User: The target is a protein kinase domain-containing protein from Rhizopus, possibly just one domain of it.

Target sequence: MDPILWLPMSYIERSRLIRWRMGWLPGGHPKPCIYHPHDLLTRSHAITCLHMHHRLLMPSTISDLLSYLLNLLPTSRKKHTIQRRLKYSAWFIRWPIICQILHELDYLHHDKTAPEIPPLGTKLLHWFSPN

Starting minibinder: NEALEREMQALESEFRANLSLVMALKRLEKRAPEGSPVGRAARQGLVDALMIMDKLDQAMDEVEDEMEAAEQ

Predicted starting complex, target first:
Amino acid sequence: MDPILWLPMSYIERSRLIRWRMGWLPGGHPKPCIYHPHDLLTRSHAITCLHMHHRLLMPSTISDLLSYLLNLLPTSRKKHTIQRRLKYSAWFIRWPIICQILHELDYLHHDKTAPEIPPLGTKLLHWFSPN
Amino acid sequence: NEALEREMQALESEFRANLSLVMALKRLEKRAPEGSPVGRAARQGLVDALMIMDKLDQAMDEVEDEMEAAEQ
């Protein structure tokens, strides 16, 4: 089972992840990007347009970097040891950025600029916390 | 089973070392002048260290799966 279906997160955070995983678009087809009117808002354009490699500190050699990162999410609900929780430390860097990127993308799919919002991803980060 | 536990301990030690490096590089990148050679080098180091941590994460998952299979 894909971890995005059961990991603790808000309904909207989960919906955005599912849409990315499944490639769901409003209207079933990409539309012109409001920031780059000559480009369609495809997956590859979104990666470039939202500067995902730079924001997530990812090498350009990994083209679908969000899928790469989501595939690193824990696949088991079991927490084994305190030492195993150390491997989640990178998620404190990455997860808020992923959530913000998908928030911005959600608004772009509706021809809008994303509004300012509170910090995202706090439920998952709390679940990863040692305490 | 002892071989698997030794492998896991080695992976965890490497992971802690790389995590410490990531934290140090983040502090360096934050303090470096925007666009400076030091800042660019720190950023490349962060990219490289995070990729190493991802590989260690996958290796630790594989060892854990093997340990669970051995225990049934």

Advisor: All structures and binding changes here come from computed predictions of each variant's interface, not from measurements.

User: The first round is Arg43→Asn/Val47→Ala in the binder's second helix. What happens?

Advisor: Binder Arg43 hydrogen-bonds to target His54 and lies against Leu57, while Val47 touches target Leu57 and Pro59. Predicted affinity is far lower than at the start, and no reliable bound arrangement emerges. The shorter side chains probably leave this patch uncovered, though their effects cannot be separated.

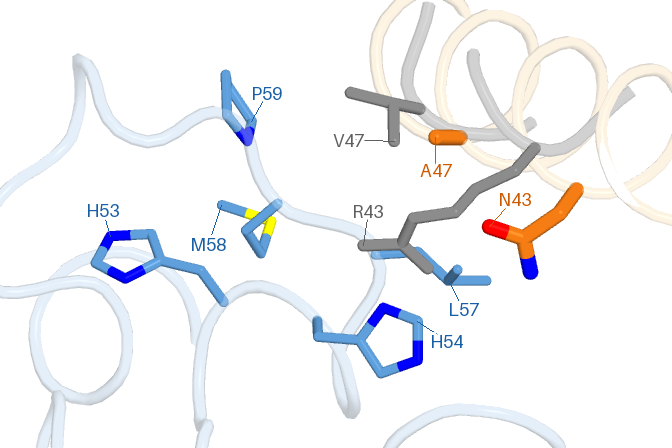
Arg43→Asn/Val47→Ala near target His54, Leu57 and Pro59, with old side chains gray, new ones orange and target residues blue. These views use one predicted model apiece and draw its polar contacts as dashes; the text counts only contacts that most of the models share.

User: What about Glu64→Pro, further along that helix?

Advisor: Glu64 touches target His80 and forms a salt bridge with Arg84. The variant scores below the start. Pro64 makes no lasting contact, and the binder shifts on the target, plausibly because proline distorts the helix.

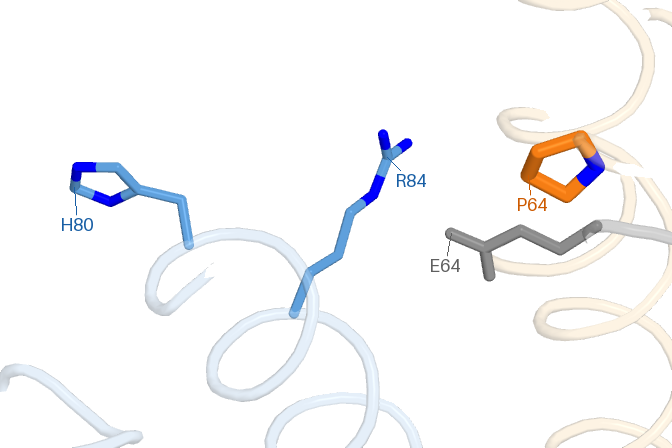
Glu64→Pro beside target His80 and Arg84.

User: And Asp54→Tyr/Asp57→Met, in the middle of the second helix?

Advisor: Binder Asp54 hydrogen-bonds to target Tyr68, touches Leu72 and pairs with Arg94; binder Asp57 pairs with target Lys87. Predicted affinity is about unchanged, so the start remains the best design so far. Tyr54 lies against target Leu69, Leu72, Ala90, Trp91 and Arg94, and Met57 against target Lys87, Tyr88 and Trp91. New packing may offset the lost polar bonds, or one mutation may mask the other's cost.

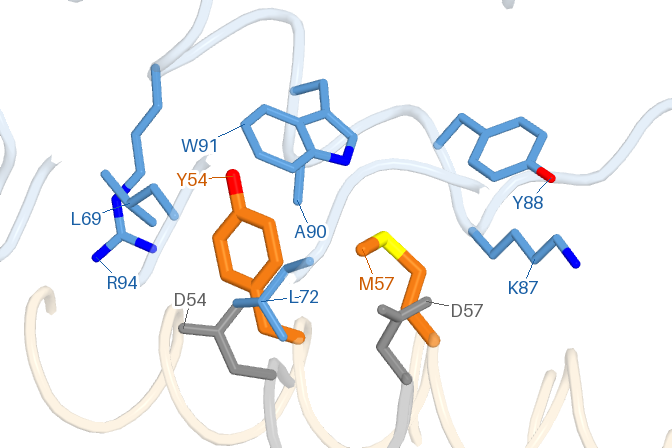
Asp54→Tyr/Asp57→Met among target Leu72, Lys87, Trp91 and Arg94.

User: How does Asp54→Arg fare by itself?

Advisor: This replaces the same partner of target Tyr68 and Arg94. The variant is predicted to bind far more weakly than the start and cannot be placed with confidence. A long, positive side chain is probably repelled by target Arg94.

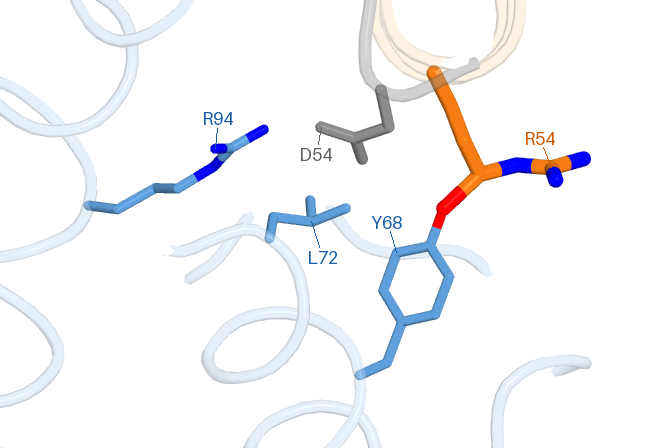
Asp54→Arg with target Tyr68, Leu72 and Arg94.

User: What does Leu50→Glu do?

Advisor: Leu50, a helical turn away, rests on Leu57 in a target loop. The mutation is computed to be strongly unfavorable, again leaving no dependable bound structure. The likely cost is burying a charge against a nonpolar surface.

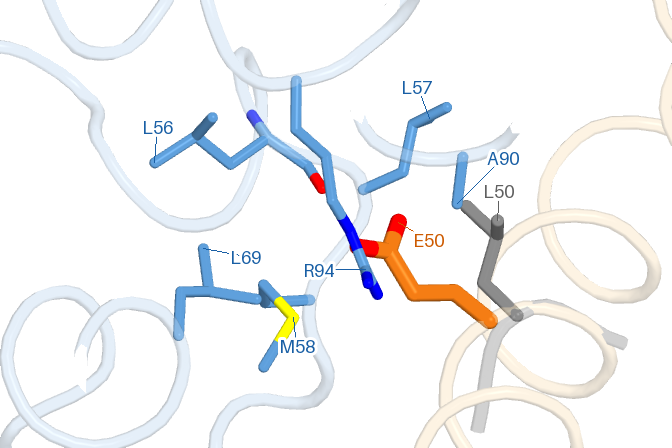
Leu50→Glu laid onto the earlier design's pose, near target Leu57, Ala90 and Arg94.

User: And Glu64→Ile?

Advisor: This removes the glutamate that meets target His80 and Arg84. The variant is predicted to bind better than the start and becomes the best design so far. Ile64 has no consistent target contact here, so contacts do not explain the gain. The salt bridge seems dispensable, which suggests that proline's trouble lies in the backbone.

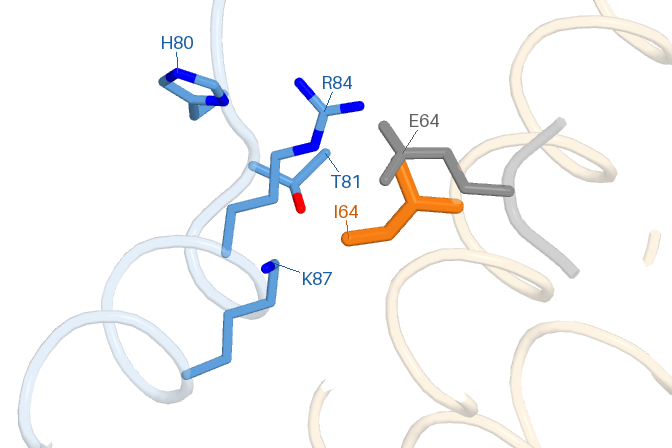
Glu64→Ile near target His80, Arg84 and Lys87.

User: With Ile64 carried forward, what about Leu46→Gln?

Advisor: Leu46, in the second helix, leans on target Leu57. Predicted affinity is higher, and the mutation is kept. Gln46 still touches that leucine, and binder Val47 now also reaches target Met58. Glutamine may suit a partly exposed position while letting the helix settle against the loop.

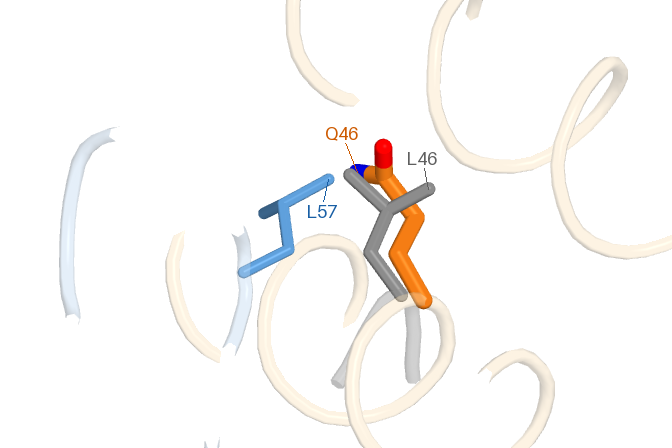
Leu46→Gln beside target Leu57.

User: What comes of Glu12→Met/Asp57→Ser?

Advisor: In the best design so far, Glu12 on the first helix touches target Leu86, and Asp57 forms its salt bridge with target Lys87. The pair scores above that design, and both mutations are carried forward. Met12 lies on target Gln83 and Leu86, Ser57 still touches Lys87, and binder Glu68 gains a salt bridge to target Lys78. Better nonpolar packing or shedding negative charge could each help; this round cannot tell them apart.

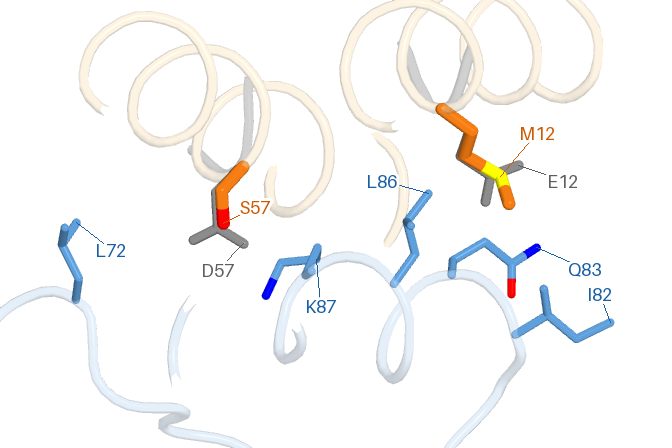
Glu12→Met/Asp57→Ser with target Gln83, Leu86 and Lys87.

User: How about Val47→Ile?

Advisor: Val47 sits on target Leu57, Met58 and Pro59. The mutation is computed to be roughly neutral, so valine stays. Isoleucine covers the same loop residues, and binder Met51 picks up target Tyr68, but the extra carbon apparently adds little.

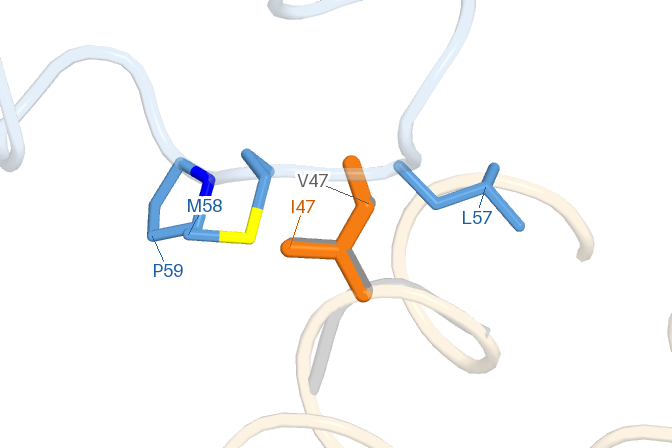
Val47→Ile against target Leu57, Met58 and Pro59.

User: What if Ser57→Asp restores the starting residue?

Advisor: Binder Ser57 rests against target Lys87. With aspartate, predicted affinity is far lower. The salt bridge returns, but binder Val47 loses target Met58 and binder Met60 loses target Gln83. Since Met12 is still present, serine itself appears to matter. An acid here may be costly to strip of water, or may repel nearby binder Asp54 and Asp61.

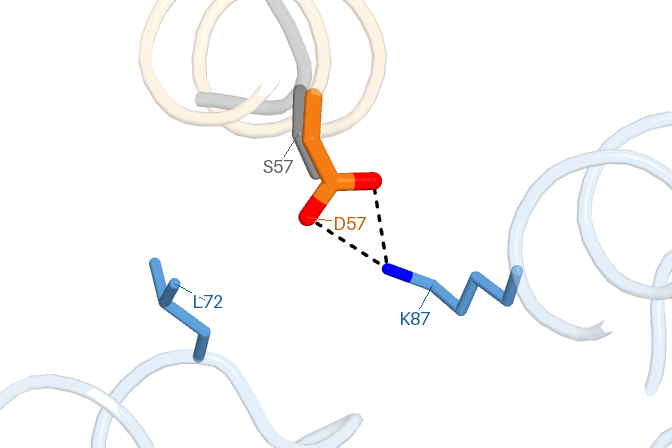
Ser57→Asp near target Leu72 and Lys87.

User: What does Phe15→Tyr do on the first helix?

Advisor: Phe15 lies over target Leu86 and Lys87. The variant scores about level with the best design so far and is not kept. Tyr15 retains those contacts and hydrogen-bonds to the target backbone at Lys87, Ser89 and Ala90, while binder Met8 and Met60 lose target Gln83. The new bonds may only repay those the hydroxyl would make with water.

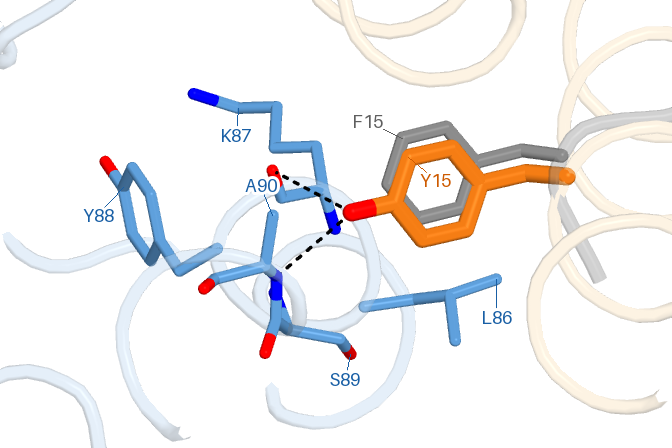
Phe15→Tyr with target Leu86, Lys87, Ser89 and Ala90.

User: And Phe15→Met/Glu68→Ala?

Advisor: Along with the ring on target Leu86 and Lys87, this replaces binder Glu68, which pairs with target Lys78 and Arg84 from the second helix's end. Predicted binding is much the same, and neither mutation is retained. Met15 touches the ring's partners, whereas Ala68 has no stable contact. Those salt bridges look expendable, unless fresh packing, such as binder Leu50 on target Ala90, compensates.

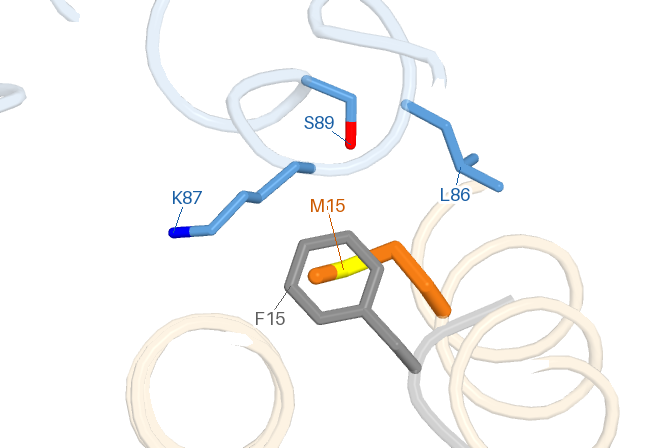
Phe15→Met beside target Leu86, Lys87 and Ser89.

User: How does Met60→Gln fare?

Advisor: Met60, on the second helix, contacts target Gln83 and Lys87. The variant is predicted to bind worse than the best design so far. Gln60 only grazes them, probably because a polar amide sits less well than methionine against the carbon stretches of those side chains.

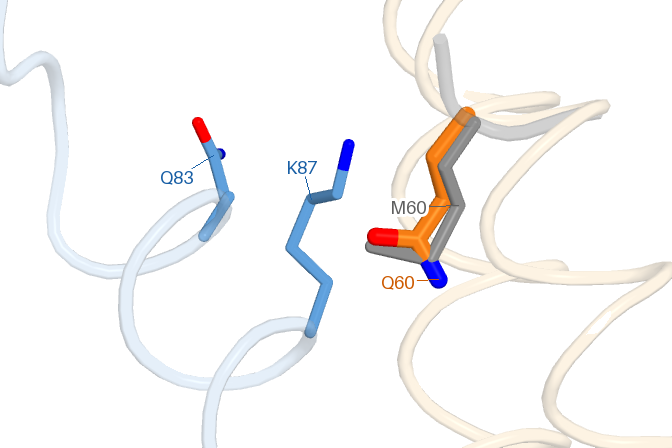
Met60→Gln with target Gln83 and Lys87.

User: What about Phe15→Leu?

Advisor: This again replaces the ring over target Leu86 and Lys87. Predicted affinity is about the same, and phenylalanine stays. Leucine keeps both contacts, while other binder residues gain target Ser89 and Ala90 and lose packing on Gln83 and Tyr68. Nonpolar bulk seems to count for more here than aromaticity.

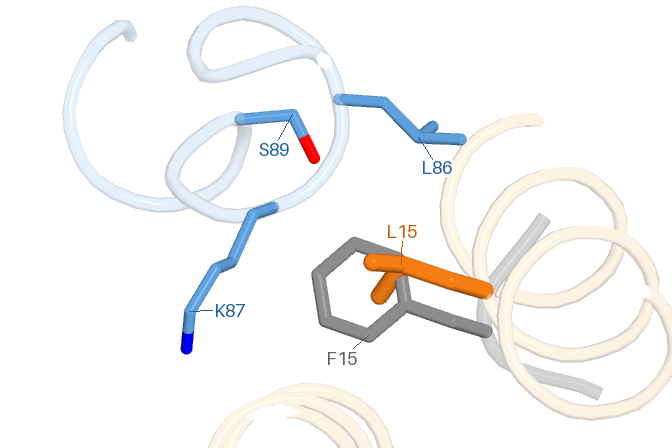
Phe15→Leu near target Leu86, Lys87 and Ser89.

User: And Asp54→Glu/Glu68→Val?

Advisor: Binder Asp54 engages target Tyr68, Leu72 and Arg94, and binder Glu68 pairs with target Lys78 and Arg84. The combination is computed to be strongly unfavorable. Glu54 keeps target Leu72 and Arg94 but loses the Tyr68 hydrogen bond, Val68 finds no lasting partner, and the binder shifts. Because alanine at binder position 68 is tolerated in another pair, the longer acid is the likelier cause, though neither mutation is isolated.

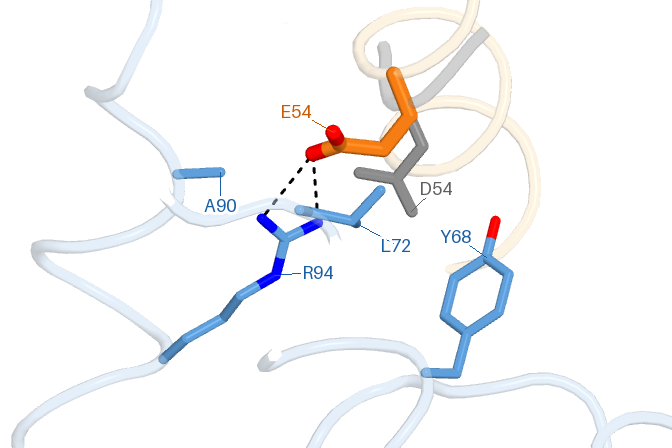
Asp54→Glu among target Tyr68, Leu72 and Arg94.

User: What happens with Ser57→Glu?

Advisor: The serine touches target Lys87. The variant scores far below the best design so far. Glu57 meets that lysine without a salt bridge, and binder Gln58, Met60 and Ile64 lose their respective contacts with target Leu72, Gln83 and Arg84. As with aspartate, an acid here seems to disturb the helix's fit.

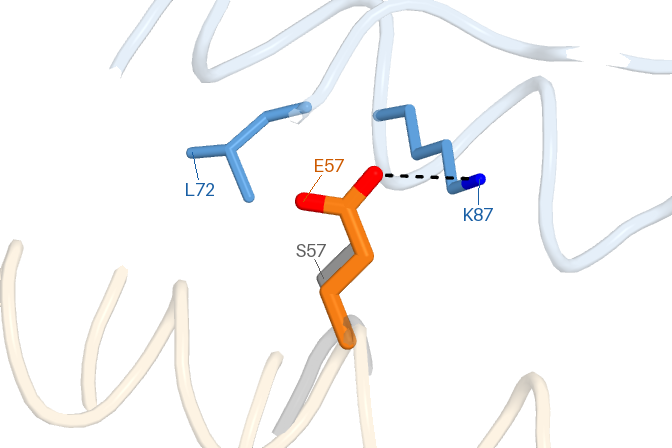
Ser57→Glu beside target Leu72 and Lys87.

User: Which design comes out best overall?

Advisor: The one carrying Glu12→Met/Leu46→Gln/Asp57→Ser/Glu64→Ile. It is predicted to bind far more tightly than the start, with a confidently modelled interface.

Its sequence: NEALEREMQALMSEFRANLSLVMALKRLEKRAPEGSPVGRAARQGQVDALMIMDKLSQAMDEVIDEMEAAEQ

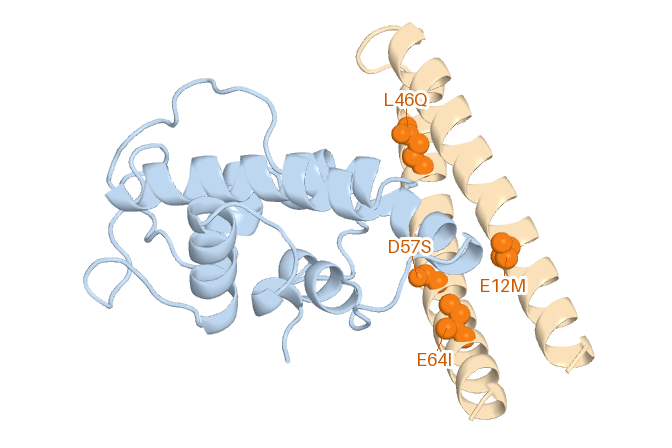
The whole final complex, with the target pale blue, the binder pale orange and side chains that differ from the start as orange spheres.

User: What does this target want from a binder?

Advisor: The predictions favor covering the target's Leu57 to Pro59 loop with nonpolar side chains at binder positions 47, 50 and 51, with Gln46 alongside and Arg43 hydrogen-bonding to target His54. In the middle, binder Asp54 suits target Tyr68 and Arg94. Around target Gln83, Leu86 and Lys87, they favor small, neutral Ser57, nonpolar Met60 and a bulky, largely nonpolar residue at binder position 15, with binder Met12 and Asp61 adding contacts.

In the binder, they disfavor an acid at 50 or 57, arginine and probably glutamate at 54, glutamine at 60, proline at 64, and shortening 43 and 47 together. An extra salt bridge or hydrogen bond does not by itself raise predicted affinity.